# Sequence changes in a minibinder against a YjgF-like protein

The target is a YjgF-like protein from Pleosporomycetidae.

Target sequence: MTSPSSNKPQTFNPSTVAAPPPTYNQVSTTPLLPTTRLITLAGQTGILPSTGKPSPIHTEQYKQAYQNVLNCLRAVGATPRDIIHVRHYIVQESGDAELNKVPIVERGWGELWMEFMDREGGGHRPPDTVLGVAALAVPGLLYEVEVWAVVH

Starting binder: LEEEVRILEDLVRRYFRERGVSVSIAVMYNGNSAIVYVSYIGDDGYQKAIVFKIIREGDRFEVRLKYASDKSIGEELRRRFLELLNQ

All structures and outcomes here are inferred from computational predictions rather than measured.

## A49V and Y67K

These substitutions lie in binder strands 3 and 4. The starting design, the first parent, has no reliable placement on the target, so neither original residue has assignable contacts. The variant is disfavored by the calculation and dropped. Its placement is also uncertain, leaving the result unexplained.

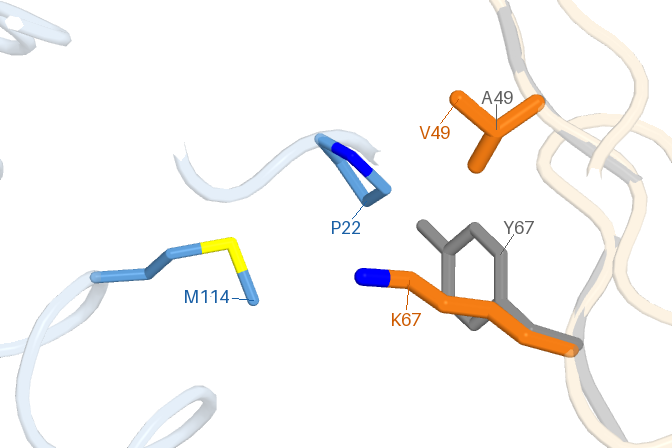
A49V and Y67K near target P22 and M114, with the old binder laid onto the new pose (old side chains gray, new orange, target residues blue). Here and below, any dashes link polar atoms that lie close in one sampled model; the text counts only contacts that most of the models share.

## S39F and I41W

Two strand 2 residues, also without defined contacts, become large aromatics. The pair comes out behind in the prediction and is discarded. No dependable pose emerges to show which substitution is responsible.

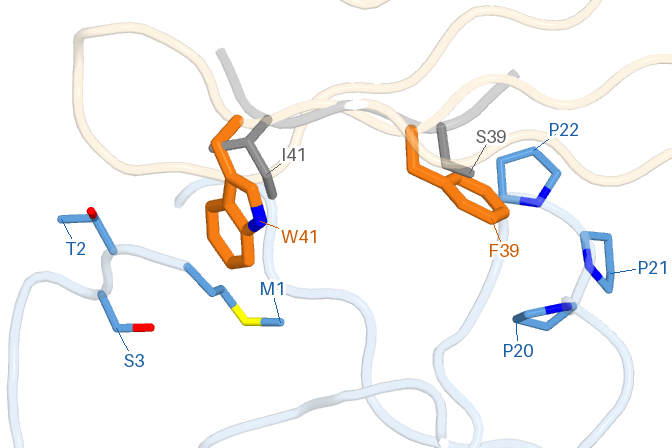
S39F and I41W with target M1–S3 and P20–P22.

## A26V

Binder A26, in strand 1, has no established partner. With valine there, predicted binding is greatly improved, and this variant becomes the parent. The binder now adopts a well-defined pose, with V26 resting against target A19. The two added methyl groups probably supply a nonpolar fit that alanine is too short to make.

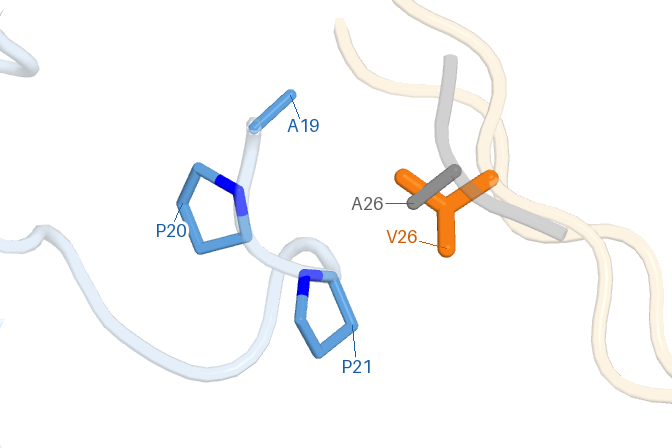
A26V with target A19, P20 and P21.

## S39M

In the parent, S39 in strand 2 only grazes the target's P20–P22 loop. The calculation disfavors methionine, so serine stays. M39 lies against target P21 and P22, but binder S69 loses its hydrogen bond to target D118. The longer side chain may gain local contact by shifting the rest of the binder.

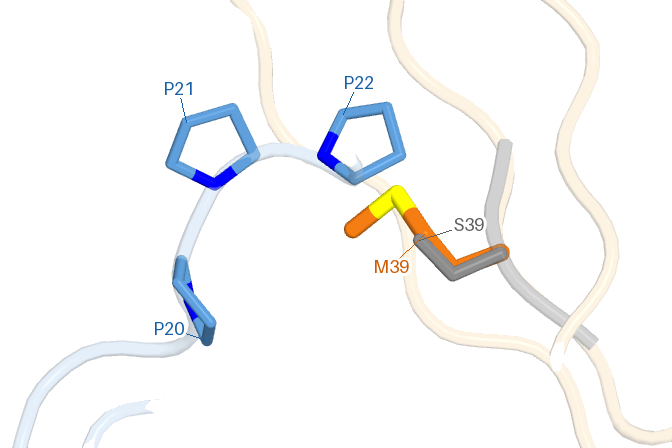
S39M with target P20–P22.

## Y37V and G45Y

Binder Y37 in strand 2 sits against target P21 and P22, while G45 in strand 3 makes no consistent contact. This variant falls far behind in the prediction and is rejected. Its pose is no longer reliable. Removing an aromatic ring from the prolines is a plausible cause, although G45Y could also contribute.

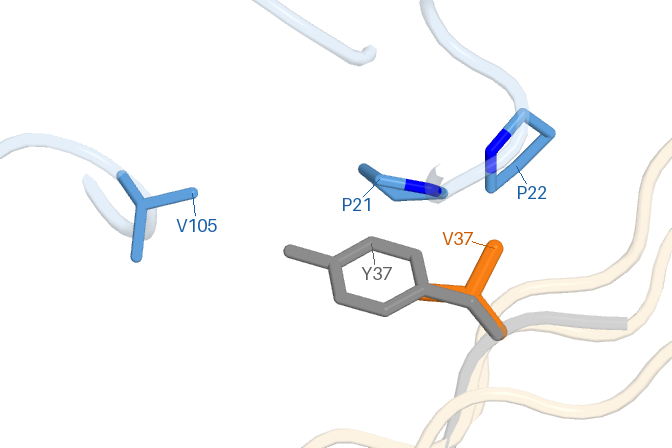
Y37V near target P21, P22 and V105, with the variant laid onto the earlier design's pose.

## S39L

Leucine replaces the serine that skims target P20–P22. Predicted binding is sharply reduced, and the parent stands. The binder can no longer be placed with confidence. Together with S39M, this suggests little room for bulk here, with branched leucine harder to accommodate than flexible methionine.

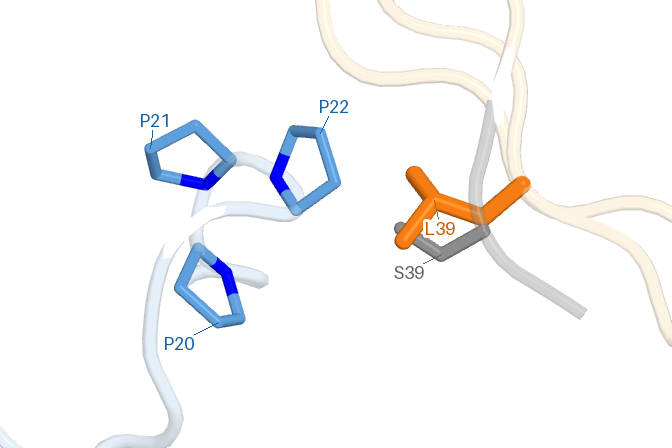
S39L with target P20–P22.

## I35R

Binder I35, in strand 2, lies against target E106. The arginine variant is favored by the calculation and becomes the parent. R35 retains that contact and adds salt bridges to target E106 and E111. A polar, positively charged tip likely suits these carboxylates better than a hydrocarbon does.

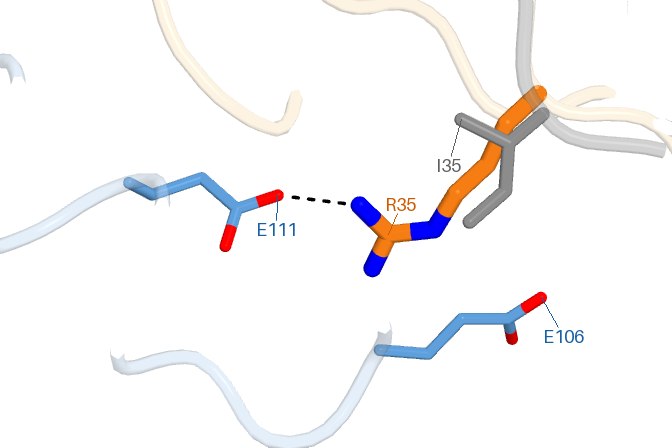
I35R with target E106 and E111.

## Y37K

Binder Y37, which covers target P21 and P22, is changed to lysine. The calculation strongly disfavors the substitution, and tyrosine is retained. K37 still meets P22 and forms a salt bridge with target E106, and binder N30 settles against target P103. However, the P21 contact disappears, as do binder V26's contact with target A19 and binder K53's salt bridge to E106. The new ion pair apparently cannot replace a flat ring stacked on the prolines.

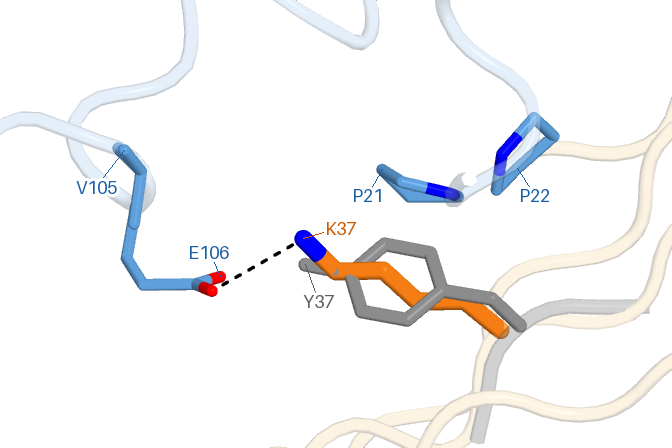
Y37K with target P21, P22, V105 and E106.

## N30H and Y46R

Binder N30 in strand 1 brushes target P103 and E106, and Y46 in strand 3 rests on target G122. The pair comes out ahead in the prediction, and both substitutions are carried forward. H30 packs against P103, R46 maintains the G122 contact, and binder Q47 gains a hydrogen bond to target T11. Either substitution, or both, could account for the gain.

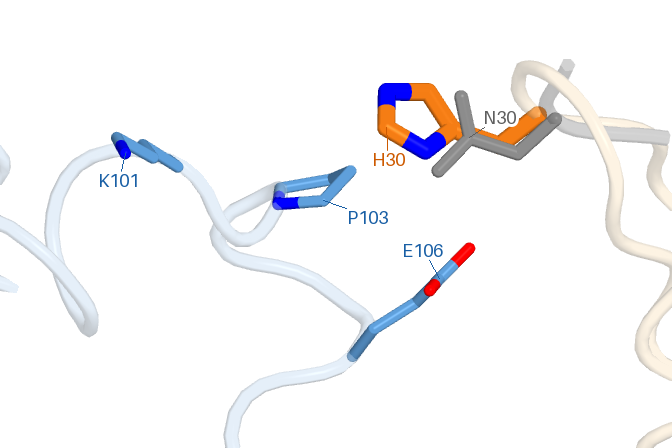
N30H with target K101, P103 and E106.

## H30T

Threonine replaces the histidine lying against target P103. Predicted binding is essentially unchanged, and the parent keeps H30. T30 hydrogen bonds to target E106, while binder R35 loses a hydrogen bond to that residue's backbone. These changes may roughly cancel.

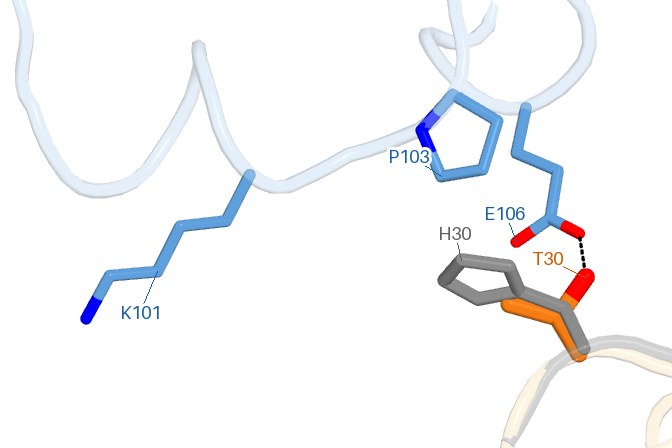
H30T with target K101, P103 and E106.

## R35A

In the parent, R35 packs against target E106, hydrogen bonds to its backbone, and forms salt bridges with E106 and E111. Truncation to alanine reduces predicted binding and is not adopted. A35 scarcely reaches E106. Binder R46 gains a hydrogen bond to the target G122 backbone and binder A49 meets target M114, but binder Q47, Y67 and S69 lose hydrogen bonds to target T11, the E115 backbone and D118, respectively. A polar anchor at position 35 thus seems to steady distant contacts.

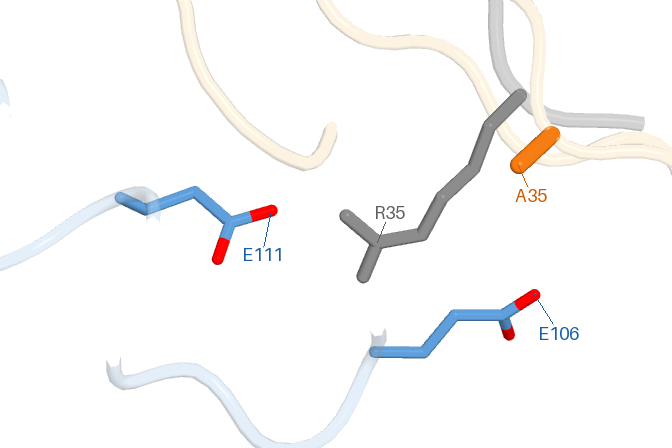
R35A with target E106 and E111.

## R35N

The same arginine, paired with target E106 and E111, becomes asparagine. The variant comes out about level in the prediction, so R35 stays. N35 forms no salt bridges but hydrogen bonds to E106. This suggests that a neutral hydrogen bond donor can serve about as well as a positive charge.

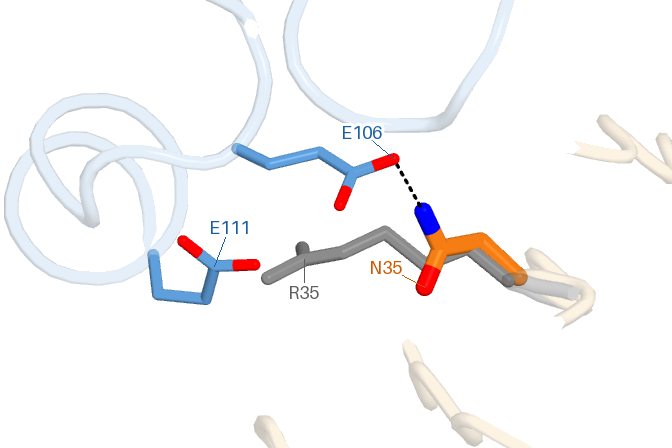
R35N with target E106 and E111.

## H30W

Binder H30, against target P103, is enlarged to tryptophan. The calculation shows no clear preference, and histidine remains. W30 also packs against P103, while binder R35 again loses its hydrogen bond to the target E106 backbone. Position 30 appears tolerant of both size and polarity.

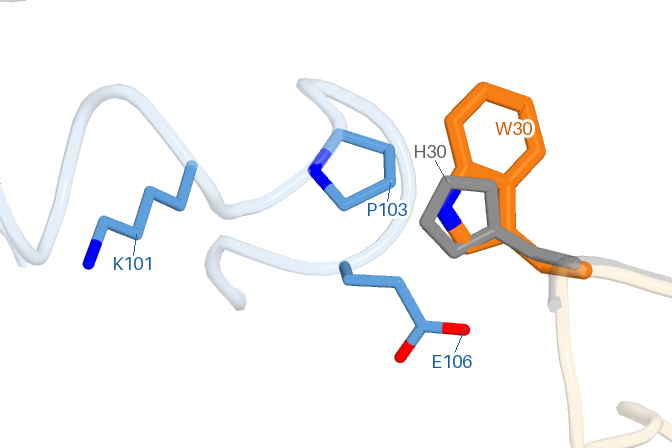
H30W with target K101, P103 and E106.

## R35I

This substitution restores the original isoleucine in place of the arginine bridging target E106 and E111. It is disfavored by the calculation and dropped. I35 touches E106 but makes no polar bonds. Binder M28 loses contact with target P21, and binder Q47 and Y67 lose their hydrogen bonds to target T11 and the E115 backbone. Across the four residues tried here, hydrogen bonding seems to matter more than size.

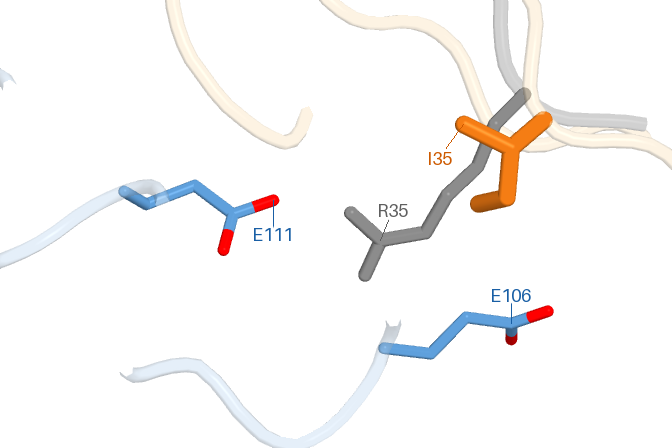
R35I with target E106 and E111.

## S39D and V51I

Binder S39 lightly contacts target P20–P22, and V51 in strand 3 just reaches target E111 and M114. Predicted binding drops steeply, and neither substitution is kept. The variant has no dependable pose. A carboxylate beside nonpolar prolines could be costly, but crowding by I51 cannot be excluded.

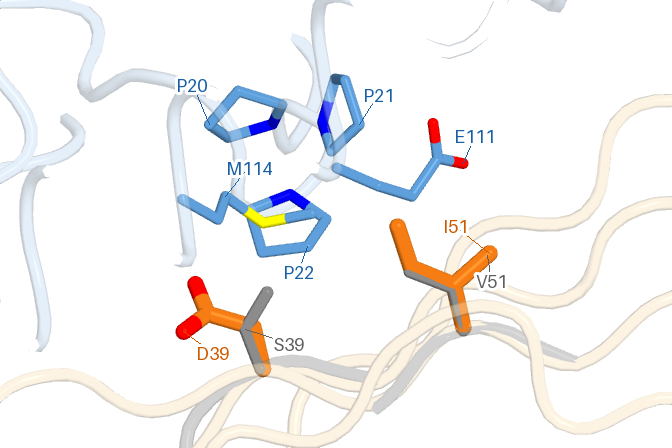
S39D and V51I near target P20–P22, E111 and M114, with the variant laid onto the earlier design's pose.

## V26R

Arginine replaces the valine resting on target A19. The variant comes out far behind in the prediction, and V26 is retained. R26 hydrogen bonds to the A19 backbone, but binder M28 loses contact with target P21 and binder Q47 loses its hydrogen bond to target T11. A long, charged side chain probably fits poorly at this small nonpolar site.

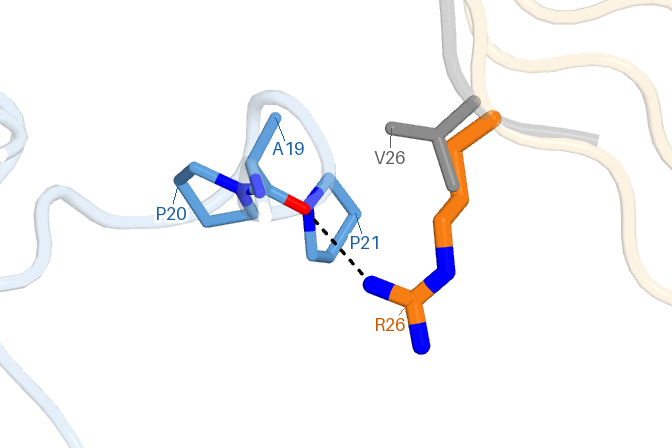
V26R with target A19, P20 and P21.

## Final design and target preferences

The best design carries A26V, N30H, I35R and Y46R. It is strongly favored over the start by the calculation and has a confidently modelled interface.

Final binder: LEEEVRILEDLVRRYFRERGVSVSIVVMYHGNSARVYVSYIGDDGRQKAIVFKIIREGDRFEVRLKYASDKSIGEELRRRFLELLNQ

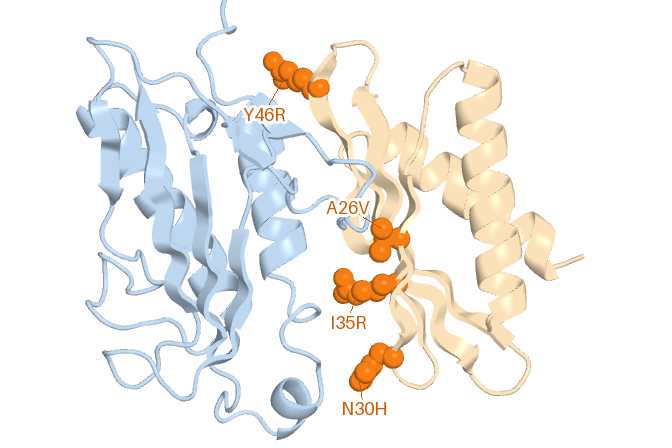
The whole final complex, with the target pale blue, the binder pale orange and side chains that differ from the start as orange spheres.

The predictions favor nonpolar packing along the target's A19–P22 loop: a compact, branched binder V26 on A19, M28 on P21, an aromatic Y37 across P21 and P22, and A49 on P22. Neighboring binder position 39 does best as the small serine.

At target E106 and E111, the predictions favor a hydrogen bond donor at binder position 35, either arginine or asparagine, alongside binder K53's salt bridge to E106. Position 30 accepts histidine, threonine or tryptophan about equally.

Other contacts complete the modelled interface, though their side chain preferences are not tested individually. Binder Y67 lies against target E111, M114 and E115, and hydrogen bonds to the E115 backbone and to D118, which also pairs with binder S69. Binder R46 rests on target G122, while binder Q47 hydrogen bonds to target T11 and N25 and packs against R125.

The predictions argue against alanine or arginine at binder position 26, alanine or isoleucine at 35, lysine at 37 and bulk at 39. Above all, they disfavor giving up packing on the A19–P22 loop for an extra hydrogen bond or salt bridge.